Mutations in a minibinder directed at a bacterial citrate lyase acyl carrier protein

The target is a bacterial citrate lyase acyl carrier protein.

Target sequence: MKIAHPAFAGTLESSDLQVRIEPNNDGGIELVLDSTVEQQFGHAIRQVVLHTLDAMQVRDALVTIEDKGALDCVIRARVQAAVMRACDVQNIEWSQLS

Starting binder sequence: MKKSEAENFLRKQKEEFRREGGSSEESLRKFKEAMFEVFSAQMNEIDFSEEELEKLIDEIFSQ

Here is the predicted structure of the unmutated complex.
């Protein structure tokens, strides 16, 4: 999927995260993470985000995340929603998101 | 997307939530909100209403 414009998903509430995704003019995936649990779980959070983007075939994006201790499944879902909002593609293969 | 396809997807997501140790009311509420947001991001591809979507999510996650 190609990121066409900026989009957001999620909230800054406890056990949640806010995702901003936007086009990356420099190419590739750039991920900025600010998490209340970064010291213990920062690597794992980054892996969930990167894996989710790869599964959706997103190759170029600037992703900014503020995490308040969300579960991995919540992280995945908020990233998916942000990607969907940032793309002009309307036919999603839902079986590949699960 | 048909309602039955959404049900199948949501049931799979519920299983993922349980595998990840999701059990608190706060985490469940956040995951249900996130599921609603995923479908809402693609509402033009869904052939049922947002009200029906919310009820479906609540029903599946209460089982």
């Amino acid at each position: 999927m190609k990121i066409a414009h900026p989009a957001f998903a999620g909230t800054l509430e406890s056990s949640d995260l806010q995702v901003r995704i936007e086009p990356n003019n420099d190419g590739g995936i750039e991920l900025v993470l600010d998490s209340t649990v970064e010291q213990q779980f920062g690597h794992a959070i980054r892996q969930v985000v990167l894996h989710t983007l790869d599964a959706m075939q997103v190759r170029d994006a600037l992703v900014t995340i503020e995490d308040k201790g969300a579960l991995d499944c919540v992280i995945r879902a908020r990233v998916q929603a942000a990607v969907m909002r940032a793309c002009d593609v309307q036919n999603i293969e839902w079986s590949q998101l699960s | 997307m048909k309602k039955s396809e959404a049900e199948n997807f949501l049931r799979k997501q519920k299983e993922e939530f349980r595998r990840e140790g999701g059990s608190s009311e706060e985490s469940l509420r956040k995951f249900k909100e996130a599921m609603f947001e995923v479908f809402s991001a693609q509402m033009n591809e869904i052939d049922f209403s947002e009200e029906e979507l919310e009820k479906l999510i609540d029903e599946i996650f209460s089982q």

Every structure and outcome described here is computed, and none comes from a binding measurement.

The binder is first altered by alanine in place of Glu16 and glutamine in place of Lys30, and its predicted grip tightens. In the second helix, Lys30 forms salt bridges with target Glu13 and Asp16 but lies near the positive Arg78. Gln30 instead hydrogen-bonds to target Glu13 and the Ser14 backbone, and a neutral side chain may suit this patch of mixed charge. Binder position 16 only grazes target Arg76 in either form. The two effects cannot be separated, and both mutations are kept.

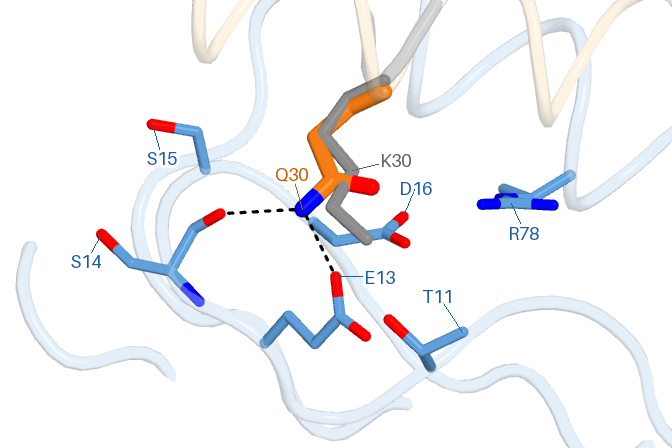
Glutamine (orange) in place of Lys30 (gray), with target residues in blue, including Glu13, Ser14, Asp16 and Arg78. Dashes in these pictures mark polar contacts in a single prediction; the discussion ignores those that don't recur across predictions.

Serine in place of Glu33 would, on this prediction, make binding about as strong as in the best design so far. The glutamate lies near the like-charged target Glu13, whereas serine hydrogen-bonds to target Arg78. The binder's Arg29 meanwhile loses its salt bridge to Glu13, which may offset any benefit. The mutation is set aside.

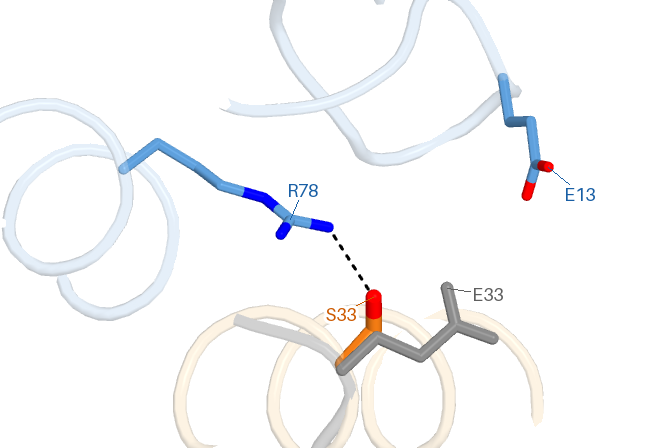
Serine in place of Glu33, with target Glu13 and Arg78.

A mutant with methionine in place of Phe31 has increased predicted affinity. Both side chains reach from the second helix to target Cys73 and Val74, and the flexible methionine may fit this hydrophobic spot better than a rigid ring. Nearby, the binder's Gln13 gains a hydrogen bond to target Arg76, while its Glu20 trades a salt bridge with Arg76 for a hydrogen bond to the Asp72 backbone. Met31 is carried forward.

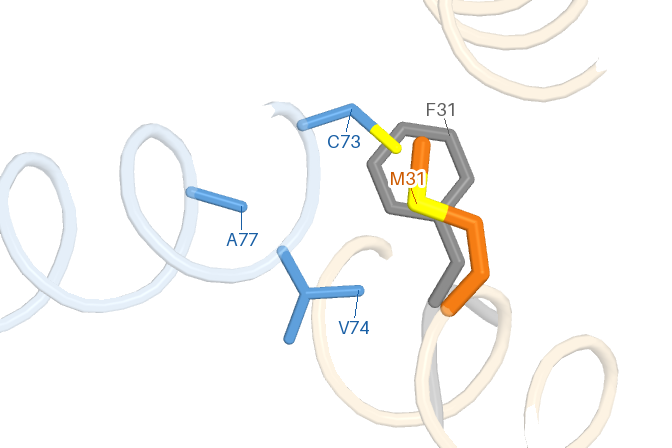
Methionine in place of Phe31, with target Cys73, Val74 and Ala77.

Checked computationally, glutamine in place of Glu33, lysine in place of Glu37 and isoleucine in place of Val38 look like a large downgrade. Glu37 forms salt bridges with target Arg78 and Arg85 and hydrogen-bonds to the Gly10 backbone; lysine loses these and hardly reaches the surface. Gln33 hydrogen-bonds to target Arg78, and Ile38 adds contact with target Gln80 and Ala81. Charge reversal beside the arginines is the likeliest cause, though it is not tested alone. The mutant is discarded.

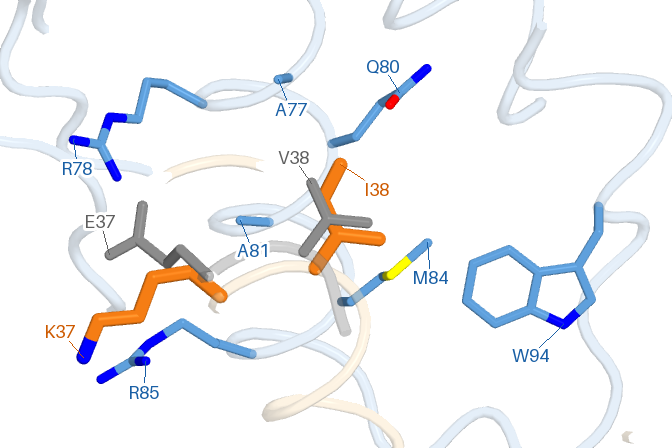
Isoleucine in place of Val38 and lysine in place of Glu37, with target residues including Arg78, Met84, Arg85 and Trp94.

With serine in place of Glu33, now alongside Met31, the predicted grip is no tighter or looser than before. Serine again exchanges a position near the negative target Glu13 for a hydrogen bond to target Arg78. That exchange appears to be worth little, and Glu33 stays.

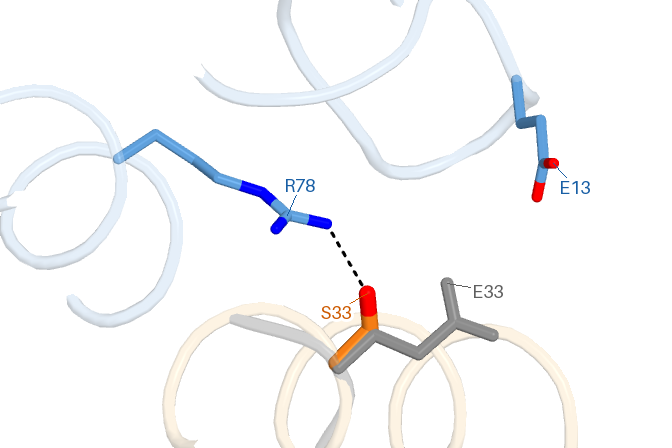
Serine in place of Glu33, beside target Glu13 and Arg78.

With leucine in place of Phe9, glutamate in place of Ala16 and alanine in place of Glu20, the binder is expected to rank far below the best design so far. All three sit in the first helix. Phe9 rests against target Trp94 and Leu97, but leucine reaches only Trp94. Ala20 cannot make the glutamate's hydrogen bonds to the backbone of target Asp72 and Cys73, and the restored Glu16 only brushes target Arg76. The losses at positions 9 and 20 could both contribute, and nothing is kept.

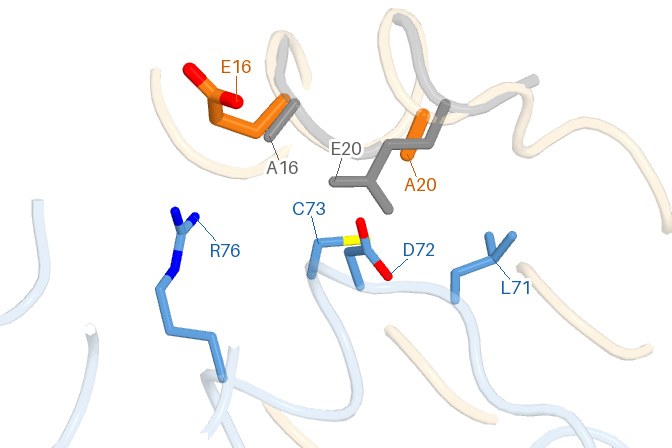
Alanine in place of Glu20 and glutamate in place of Ala16, with target Leu71, Asp72, Cys73 and Arg76.

The binder is altered by glutamate in place of Lys55, and its modelled grip remains much as it was. Neither side chain at this third-helix position makes lasting contact with the target, which probably explains why reversing the charge is tolerated. Lys55 is retained.

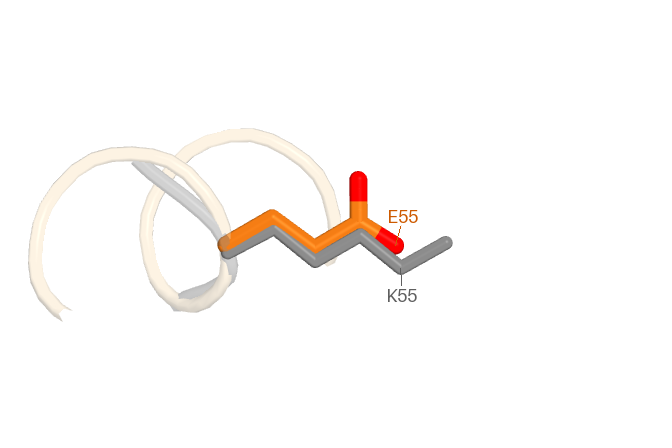
Glutamate in place of Lys55, with no target residue near enough to be shown.

Tyrosine in place of Phe9, alanine in place of Arg29 and arginine in place of Glu33 are predicted to make binding weaker. Tyr9 still touches target Trp94 and Leu97 and adds a hydrogen bond to Gln80. Arg33 forms a salt bridge with target Glu13, which Arg29 had only skimmed and Ala29 does not reach. Although the binder's Glu37 loses contact with target Ala81, these mostly favorable-looking changes do not explain the decline. The mutant is dropped.

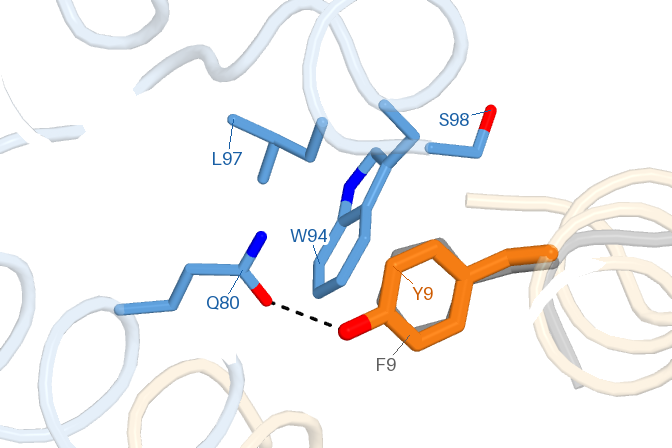
Tyrosine in place of Phe9, with target Gln80, Trp94, Leu97 and Ser98.

For a mutant with arginine in place of Lys12 and tryptophan in place of Ala34, computed affinity is greatly decreased. No reliable bound arrangement emerges, so its contacts are unknown. In the best design so far, Lys12 touches the target's terminal Ser98 and Ala34 lies against target Arg78. Arginine preserves the charge, so the more plausible problem is a bulky ring where a methyl group fitted. Neither mutation is adopted.

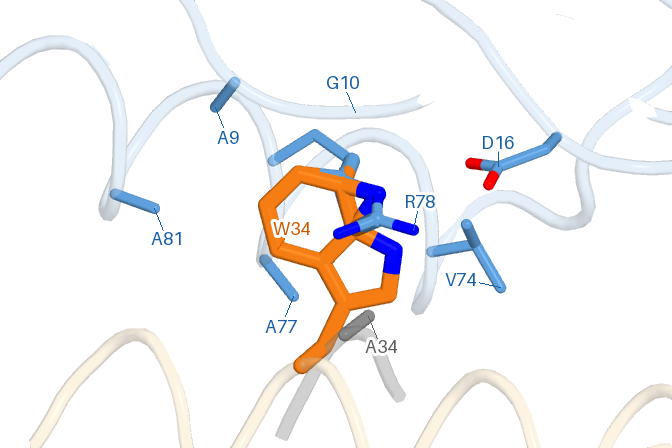
Tryptophan in place of Ala34, with target residues including Val74, Ala77, Arg78 and Ala81.

In the model, valine in place of Phe9, isoleucine in place of Glu20 and aspartate in place of Gln42 look like a severe downgrade. The binder cannot be placed on the target with confidence. The mutations remove the ring beside target Trp94 and Leu97, the carboxylate bonded to the Asp72 and Cys73 backbone, and the amide that touches Met84 and Trp94 and bonds to Gln90. Any of these losses could matter, and all three mutations are rejected.

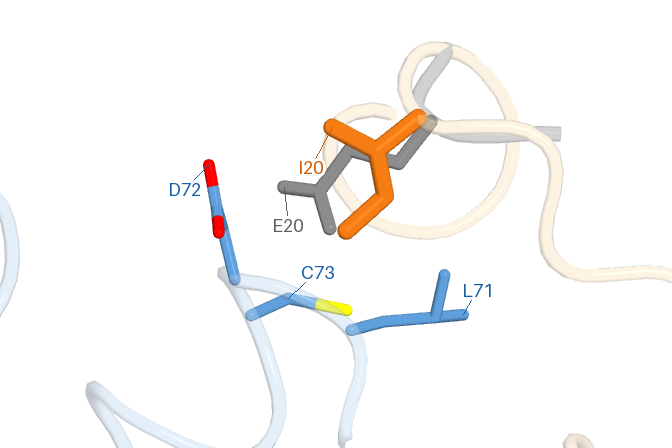
Isoleucine in place of Glu20, overlaid on the earlier design's pose, with target Leu71, Asp72 and Cys73.

With leucine in place of both Glu33 and Phe39, and serine in place of Gln42, the predicted grip is about the same as before. Leu33 only grazes target Arg78, and Leu39 preserves contact with target Trp94. Ser42 also touches Trp94 but gives up Met84 and the hydrogen bond to Gln90. The binder's Val38 and Ala41 gain contact with target Ala81, perhaps in compensation. The mutant is not carried forward.

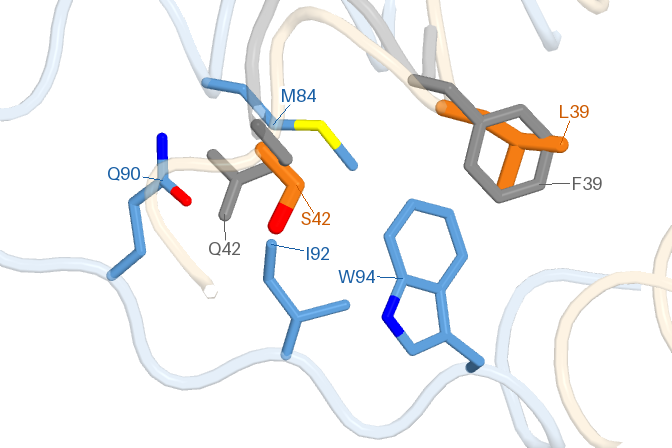
Serine in place of Gln42 and leucine in place of Phe39, with target Met84, Gln90, Ile92 and Trp94.

With serine in place of Glu33 and lysine in place of Glu59, the binder is expected to rank alongside the best design so far. Ser33 makes its familiar hydrogen bond to target Arg78. Position 59, in the binder's third helix, stays clear of the target with either charge and appears to matter little. Neither mutation is kept.

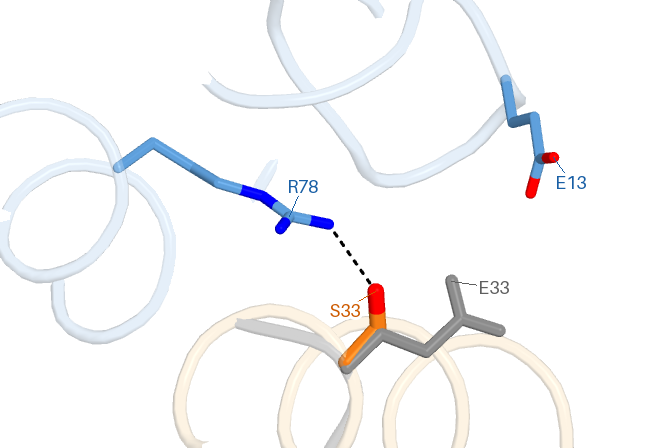
Serine in place of Glu33, shown with target Glu13 and Arg78.

The binder is altered by serine in place of Glu33, glutamine in place of Met35 and leucine in place of Ile46, and its predicted grip tightens. Ser33 hydrogen-bonds to target Arg78, but alone it has made no clear difference. Position 35 only brushes target Ala77 before and after, and position 46, in a binder loop, makes no persistent contact. The contacts therefore leave the gain unexplained. All three mutations enter the best design so far.

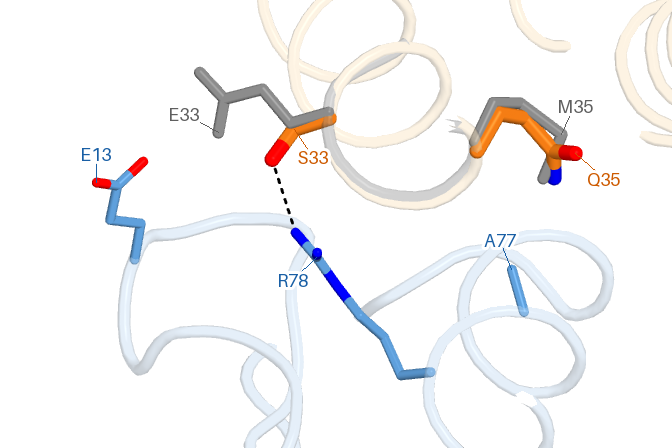
Serine in place of Glu33 and glutamine in place of Met35, with target Glu13, Ala77 and Arg78.

Lysine in place of Arg29 would leave predicted binding essentially unchanged. Lysine forms a salt bridge with target Glu13, which arginine scarcely reaches. An ion pair at the edge of an interface competes with water, which may be why it adds so little. Arg29 stays.

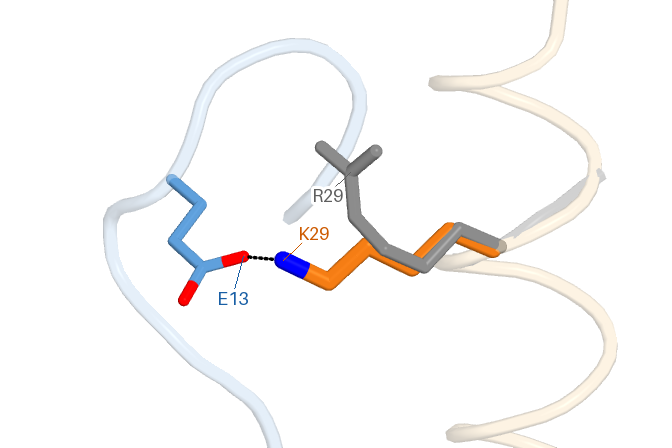
Lysine in place of Arg29, with target Glu13.

A mutant with methionine in place of Glu20 and asparagine in place of Gln30 has decreased predicted affinity. Met20 touches target Asp72 but loses the backbone hydrogen bonds there and at Cys73. The shorter Asn30 bonds to the backbone of target Ser14 and Ser15 but no longer to Glu13. Either loss could be responsible, and removing the negative charge beside target Asp72 is evidently not enough to compensate. The mutant is set aside.

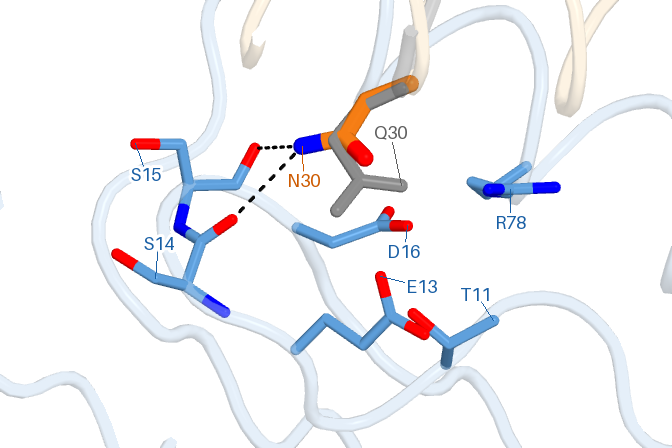
Asparagine in place of Gln30, with target residues including Glu13, Ser14, Ser15 and Asp16.

Checked computationally, valine in place of Ala34 and leucine in place of Gln42 look like a large downgrade. Val34 touches target Ala77 as well as Arg78, while Leu42 keeps Met84 and Trp94 but cannot hydrogen-bond to Gln90. Farther along the helix, the binder's Glu26 loses its hydrogen bonds to target Ser14 and Ser15. The Ser42 mutant tolerated losing the Gln90 bond, so crowding at position 34 is the more likely, though unproven, cause. Neither mutation is kept.

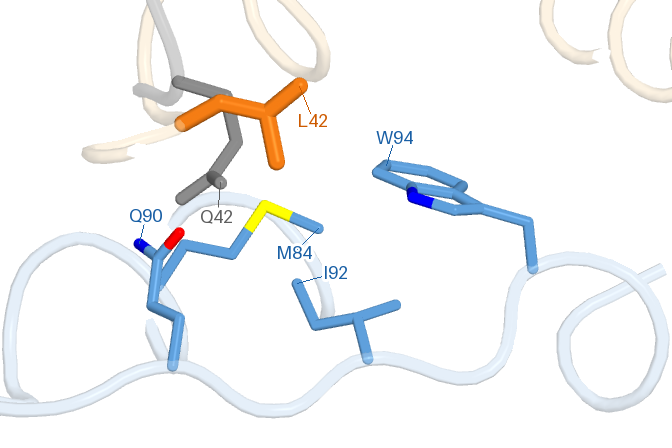
Leucine in place of Gln42, with target Met84, Gln90, Ile92 and Trp94.

With lysine in place of Glu20 and isoleucine in place of Val38, the predicted grip is looser than before. Lys20 makes no lasting contact, even with the negative target Asp72, and the backbone hydrogen bonds are gone. Ile38 adds contact with target Ala81, but the binder's Gln42 loses target Met84 and Gln90. Lost anchoring and extra bulk may both contribute, and the mutant is discarded.

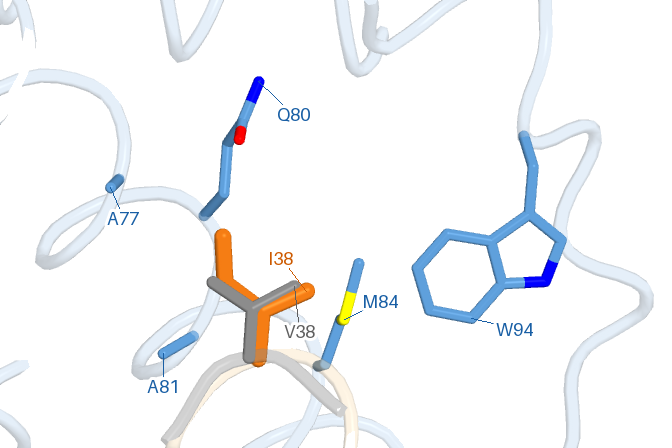
Isoleucine in place of Val38, with target Ala77, Gln80, Ala81, Met84 and Trp94.

The best design overall carries Ala16, Gln30, Met31, Ser33, Gln35 and Leu46. It is predicted to bind far better than the starting design, with a confidently modelled interface.

Final binder sequence: MKKSEAENFLRKQKEAFRREGGSSEESLRQMKSAQFEVFSAQMNELDFSEEELEKLIDEIFSQ

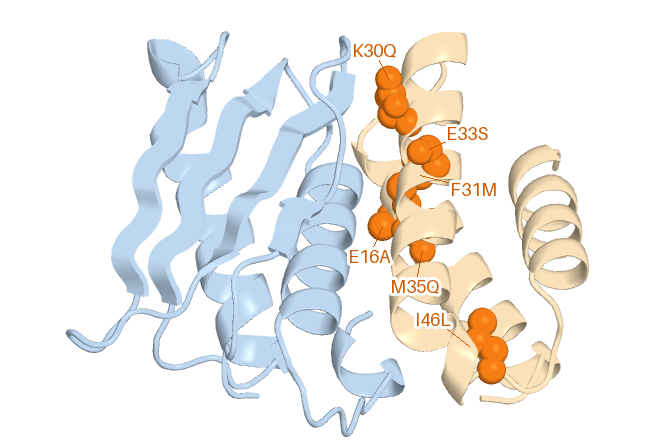
The final complex, with the target pale blue, the binder pale orange and side chains that differ from the start as orange spheres.

The predictions favor a binder whose first two helices combine hydrophobic contact with well-placed polar groups. Binder Phe9, Val38 and Phe39 gather around target Trp94, while Phe17 and a flexible Met31 cover Cys73. Among the polar positions, they favor Glu37 facing target Arg78 and Arg85, Glu20 bonded to the Asp72 and Cys73 backbone, and Glu26 and a neutral Gln30 along the target's Glu13 to Asp16 stretch. Positions 29, 33, 55 and 59 appear more permissive, and smaller residues at 39 and 42 are tolerated in one combination. Although the evidence comes from combined mutations, the predictions argue against enlarging Ala34 or Val38, reversing the charge of Glu37, and replacing Phe9 or Glu20. An extra hydrogen bond or salt bridge does not by itself ensure better predicted binding.